# Nanobody substitutions against ribosomal protein bL21

Target, bacterial large ribosomal subunit protein bL21: MYAICNLKGHQVKVRPDETIKVQYRGDTKPGDIIVLDDILLLHNGKELKIGKPTVSAKVHAKVVEHGRDPKVIVFRKKKRTEYKKHKGHKQWFTLLHIEKIEAN

Starting binder, a 118-residue nanobody (VHH): EVQLQESGGGLVQAGGSLRLSCAASGSWIHGNQRGWYRQAPGKQREVVAVIKEYHMTSYVDSVKGRFTISRDNAKNTVYLQMNSLKPEDTAVYYCNVIKAWIHVIQEWGKGTLVTVSS

Backbone model:
């Protein structure tokens, strides 16, 4: 079983018990419940349902934690002046654990 | 390549305590997020606690103040100290490791059963 969800313009494939990396949701904490209901496609193991524009389904997920992608360290030019320019092109993300895909 | 083994589960009365351990081996364990999850009968596996490097920990609200996750990097082992146990804490407890780089890779342990009797 899997679903294709639309998450703020990005299509993400999800399966039960899978962990996915999504755009940062800074107003959430571990254990918060996220319901994804913008479902474009659902495969229930035997049947494929394609949305027109969406499928009647919900994906239940929980926040696991937030994280930040490692920066590639551009060596050499690490001067004190870079300290002022180091203001955070932040690439934060949120991890969601997919608990259940609920079909109508 | 990654192998996780839980231990420390068992039967305990409500109000009691248990300490779970998760020993790990493998090429990409170090530096990655470790966690404890649980699965009650007939339910989906759910996150309980997460530890990142050093003392960066997070807990779901239902276990805050009762459970403590900790890490011994020298032994590649994480622990879950569970205090003030309740019957609703009855579940199989799994540890995992998550590498959240370009793709998310996760590995699970085999689980250890915790039963809390009233």

Residues are numbered sequentially along each chain, not by an antibody scheme. The site on bL21 consists mostly of strands, including D17 to K21, K62 to H66, and F93, L95, H97 and E99, with loop residues such as K29 and P30 alongside. The nanobody's CDR2 lies against target E65, while CDR3 covers target T19, K21, F93 and L95. Framework residues R45, E46 and D61 form salt bridges with target D17, K62 and K29, respectively.

Every structure and outcome described here is computed, and none is measured. All substitutions are in the nanobody, and each mutant is compared with the baseline, the best design up to that point.

## K52Y+V104L

In CDR2, K52 rests against target E65 and hydrogen-bonds to the backbone of target H66. In CDR3, V104 lies against target T19 and K21.

The mutant ranks far worse, with no reliable placement on the target. Tyrosine removes a positive charge beside a glutamate, and leucine may fit less well than the shorter valine, but their effects cannot be separated.

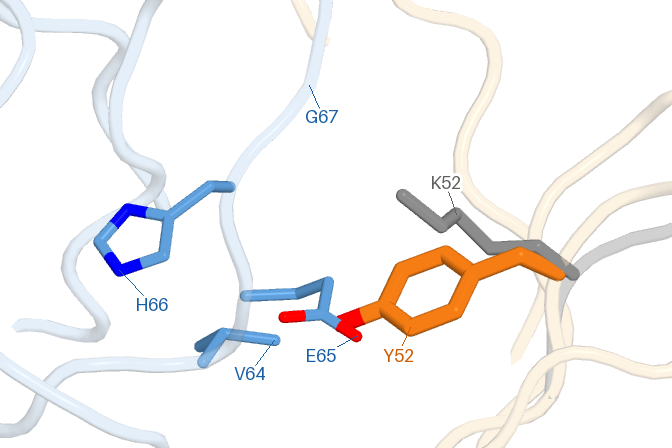
K52Y overlaid on the baseline pose near target V64, E65, H66 and G67, with the old side chain gray, the new one orange and target residues blue. These views use one predicted model apiece and draw its polar contacts as dashes; the discussion ignores those that don't recur across predictions.

## I102T

I102, in CDR3, only grazes target K21.

Predicted binding is much weaker, and the model finds no convincing pose. So light a contact does not explain the loss. Isoleucine may help shape the loop in a way that the smaller, polar threonine cannot.

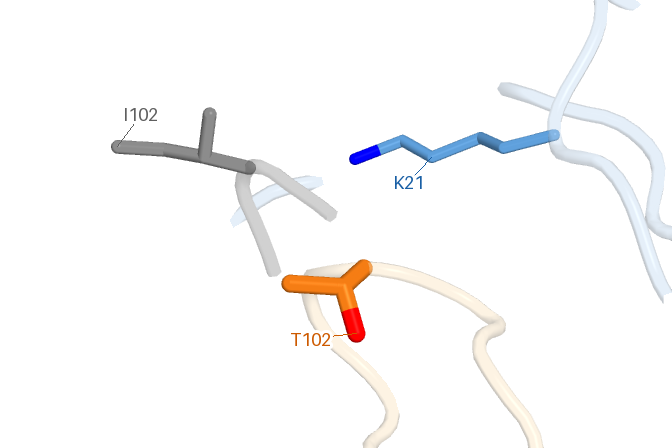
I102T overlaid on the baseline pose beside target K21.

## Y59F+I102V

Both residues lie at the margin of the interface, with Y59 of CDR2 brushing target P30 and I102 brushing target K21.

The pair is predicted to be highly damaging and leaves the pose uncertain. The substitutions remove only a hydroxyl and a methyl group, and the contacts offer no explanation for either mattering so much.

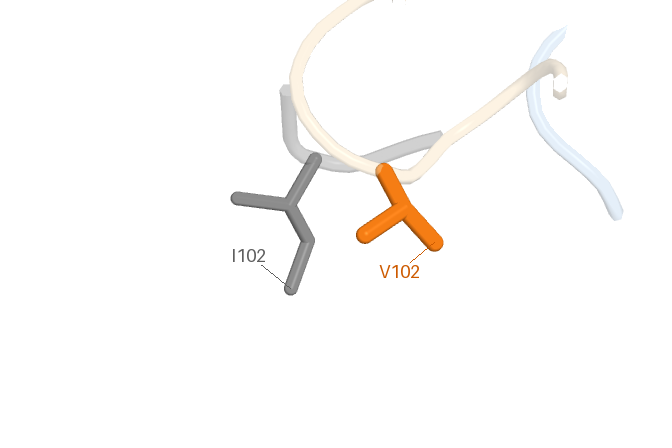
I102V overlaid on the baseline pose, with no target residue near enough to draw.

## K52D+W101N

K52 contacts target E65 and H66. W101, in CDR3, lies against target P70 and makes a backbone hydrogen bond with target K21.

This mutant ranks far below the baseline and cannot be placed with confidence. Aspartate would bring a negative charge close to target E65, a plausible penalty, although the asparagine may also contribute.

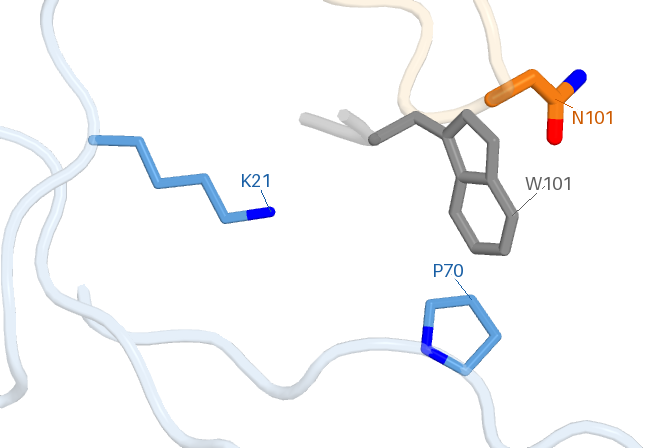
W101N overlaid on the baseline pose near target K21 and P70.

## Q33T+V104H

Q33, in CDR1, just reaches target V64, E65 and L95, while V104 sits against target T19 and K21.

Together the substitutions are predicted to weaken binding greatly, and no dependable pose emerges. Threonine may be too short to reach the target, or histidine too bulky and polar for the valine's place.

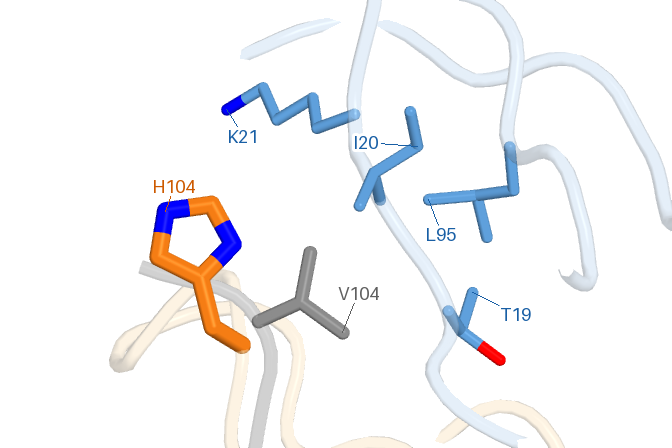
V104H overlaid on the baseline pose among target T19, I20, K21 and L95.

## W101R

Here the tryptophan that contacts target P70 and K21 is replaced on its own.

The mutant ranks better and becomes the baseline. R101 keeps the backbone hydrogen bond with target K21 and gives up the packing against P70, so the aromatic ring appears dispensable. No new contact accounts for the gain, though a flexible, charged side chain may suit this edge of the interface.

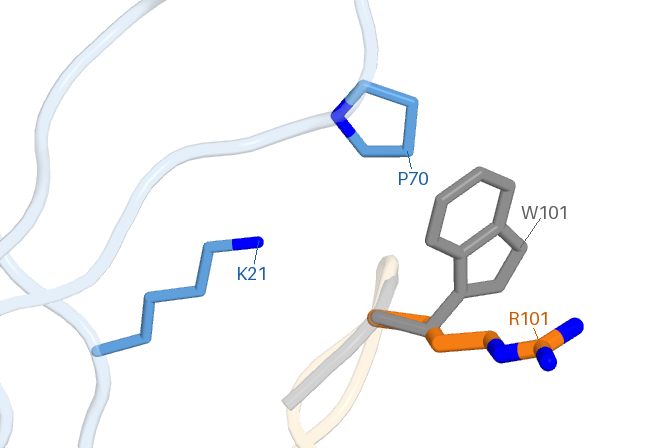
W101R near target K21 and P70.

## S58A+Q106T

S58, in CDR2, hydrogen-bonds to target E65. Q106, in CDR3, hydrogen-bonds to target T19 and the backbone of target D17.

Predicted binding falls sharply, and the pose is unresolved. Alanine has no hydroxyl and threonine lacks glutamine's reach, so polar contacts could be lost at both positions.

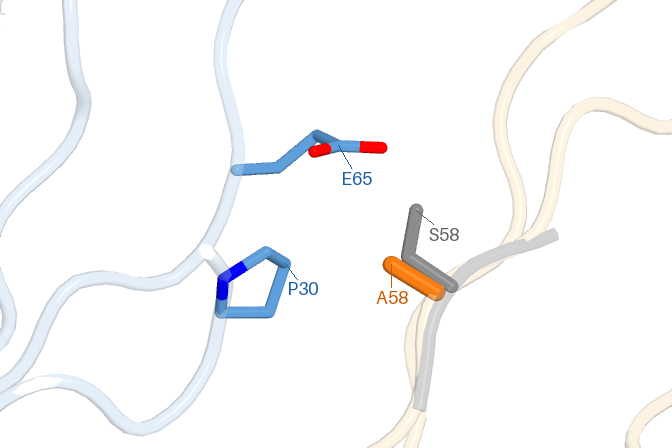
S58A overlaid on the baseline pose near target P30 and E65.

## K52S+A100D

K52 lies along target E65 and bonds to the H66 backbone, and A100 of CDR3 sits against target F93.

The combination is predicted to be very damaging, with no trustworthy pose. Serine has neither lysine's length nor its charge, and aspartate puts a charge against a hydrophobic surface. Either could be responsible.

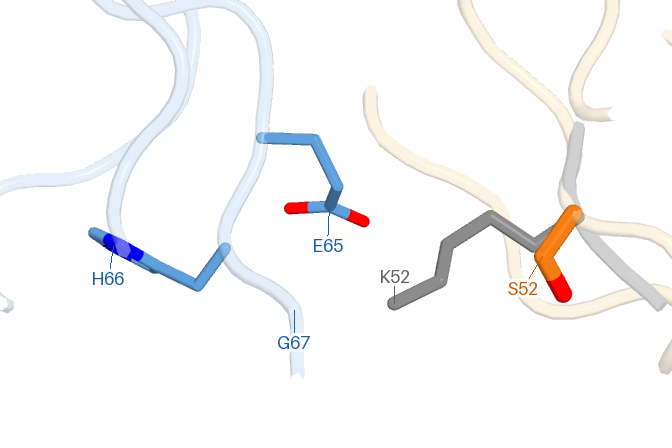
K52S overlaid on the baseline pose near target E65, H66 and G67.

## Q33M+V50N

Q33 has only glancing contact with target V64, E65 and L95. V50, in CDR2, rests against target E65.

Predicted binding is stronger, and both substitutions join W101R in the baseline. M33 now packs against target E65, and N50 hydrogen-bonds to the backbone of target V64. Elsewhere, A100 gains contact with target L95, while Q106 loses its bond to the target D17 backbone.

The pair may divide the work, with methionine covering the nonpolar stem of the glutamate and asparagine satisfying an exposed backbone group. Neither is tested alone, so the credit is shared.

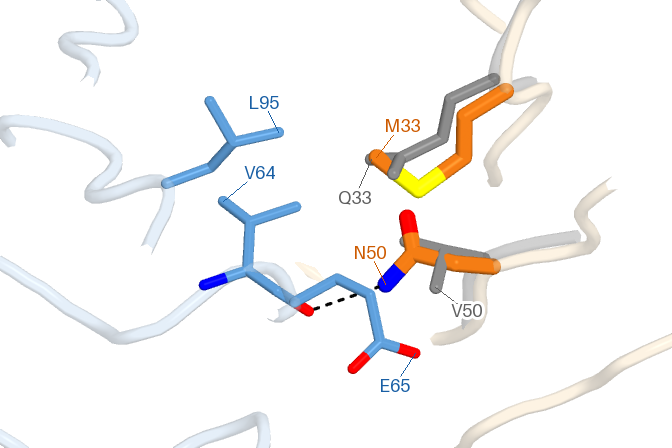
Q33M+V50N near target V64, E65 and L95.

## A100F+Q106P

A100 nestles against target F93 and L95, and Q106 hydrogen-bonds to target T19.

The mutant ranks much worse, and its placement is unreliable. Phenylalanine matches the hydrophobic surface chemically but may not fit. Proline removes the hydrogen-bonding side chain and could also distort the end of CDR3.

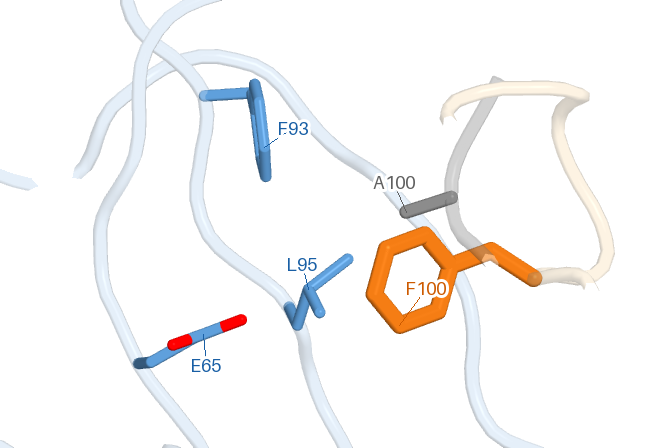
A100F near target E65, F93 and L95.

## K52N+S58D

Both original residues engage target E65, K52 by packing and S58 through a hydrogen bond. K52 also bonds to the target H66 backbone.

These substitutions are predicted to weaken binding severely, leaving no credible pose. Removing a positive charge and adding a negative one beside the same glutamate is a likely cause. Every K52 replacement tried fares badly, but always with a second substitution, so the case for lysine is indirect.

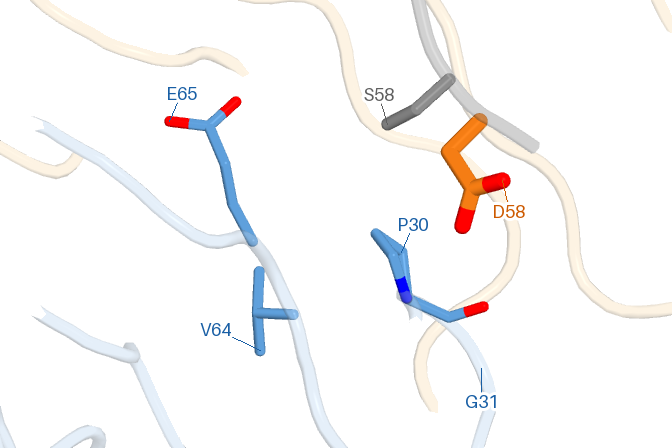
S58D near target P30, G31, V64 and E65.

## I98W

I98, near the start of CDR3, makes slight contact with target T19 and L95.

Predicted binding is far weaker, and the model cannot settle on a pose. A light contact need not mean spare room: tryptophan may crowd the target or displace neighboring CDR3 residues.

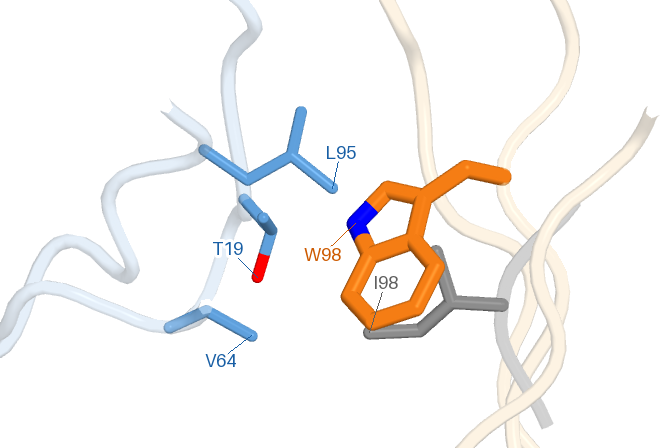
I98W near target T19, V64 and L95.

## R101W+I102F

R101 makes the backbone hydrogen bond with target K21, which I102 only skims. Position 101 here returns to its starting residue.

The mutant ranks far worse and has no well-defined pose. Tryptophan is compatible with the starting pose, which casts suspicion on phenylalanine, although the reversion may also cost something. With threonine and valine also appearing in poor mutants, position 102 may depend on isoleucine's particular shape.

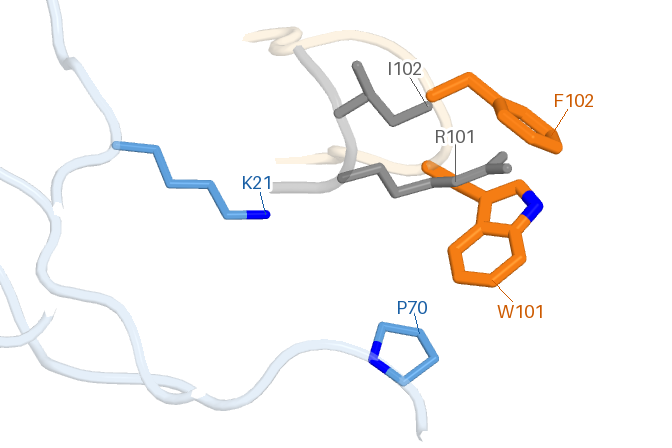
R101W+I102F overlaid on the baseline pose near target K21 and P70.

## A100R

The methyl group of A100 lies against target F93 and L95.

Arginine here is predicted to be highly damaging. R100 makes only marginal contact with target R68 and F93, and R101 loses its backbone bond with target K21. K52 gains a salt bridge with target E65 and Q106 regains its bond to the target D17 backbone, but these do not compensate. Taken with the aspartate and phenylalanine mutants, this suggests that position 100 needs a small, nonpolar residue.

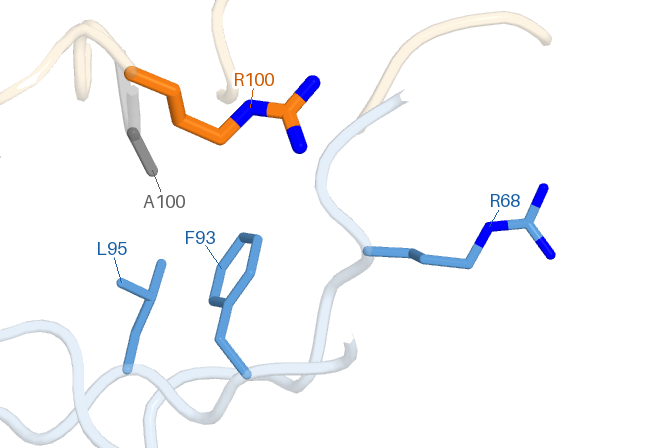
A100R near target R68, F93 and L95.

## S58I

The hydroxyl of S58 hydrogen-bonds to target E65.

This mutant ranks far below the baseline. I58 packs against target P30 and E65, V47 gains contact with target K62, and K52 forms a salt bridge with target E65. However, the serine's hydrogen bond is gone, as are those from N50 and K52 to the target backbone and the contact of V60 with target G31.

The larger side chain probably shifts CDR2 off the strand. A need for a small, neutral hydrogen-bond donor would also fit the alanine and aspartate mutants.

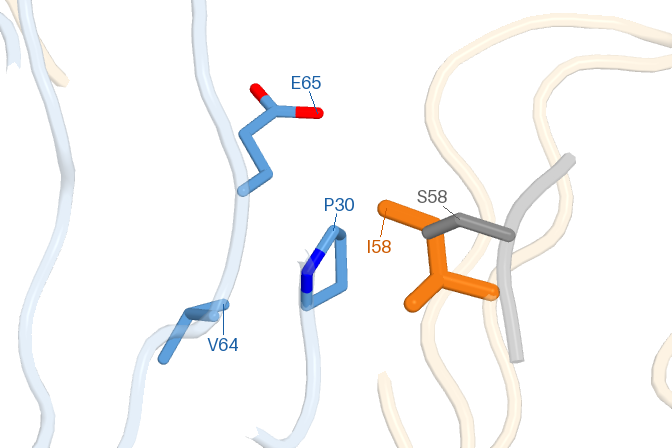
S58I near target P30, V64 and E65.

## Y59W

Y59 is only in passing contact with target P30.

Predicted binding is much weaker. W59 touches P30 just as lightly, so the contacts do not explain the result. Since the mutant containing Y59F also fares badly, tyrosine may help support the nanobody's own structure around CDR2.

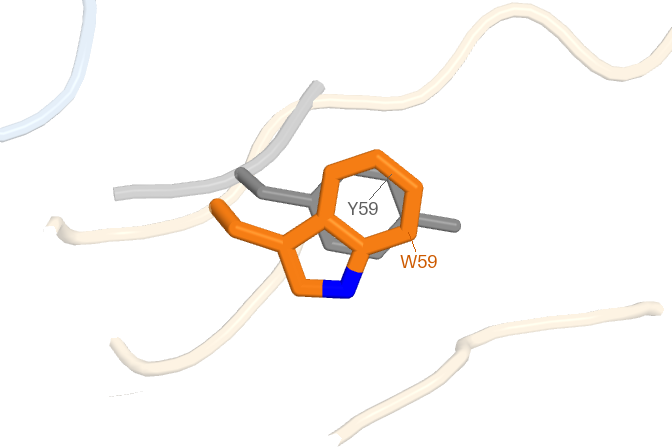
Y59W, with no target residue near enough to draw.

## The resulting design

The best design carries Q33M+V50N+W101R. It ranks better than the starting nanobody, and its interface is predicted with moderate confidence.

Final sequence: EVQLQESGGGLVQAGGSLRLSCAASGSWIHGNMRGWYRQAPGKQREVVANIKEYHMTSYVDSVKGRFTISRDNAKNTVYLQMNSLKPEDTAVYYCNVIKARIHVIQEWGKGTLVTVSS

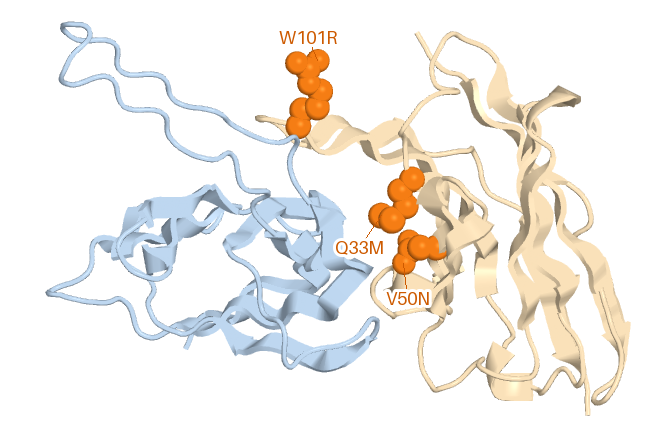
The whole final complex, with the target pale blue, the nanobody pale orange and side chains that differ from the start shown as orange spheres.

## What bL21 asks of a binder

Around target V64, E65 and H66, the predictions favor nonpolar packing combined with hydrogen bonds. In the nanobody, this means flexible M33 paired with polar N50, a long, positive side chain at 52 and a small hydroxyl-bearing one at 58. Acidic residues at 52 or 58 and added bulk at 58 are best avoided.

In CDR3, they favor small, nonpolar A100 against target F93 and L95, and arginine over tryptophan at 101, where the bond to target K21 involves the backbone. Compact V104 against target T19 to K21 and a long polar Q106 reaching T19 also appear worth keeping, though both are changed only in double mutants.

The framework completes the modelled interface through the R45, E46 and D61 salt bridges, with Y37 against target H97, Q44 against target E99 and V60 against target G31. None of these positions is varied, so their importance is inferred from contacts alone. Finally, the predictions favor leaving Y59, I98 and I102 in place: each scarcely touches the target, yet a single substitution at any of them can greatly weaken predicted binding.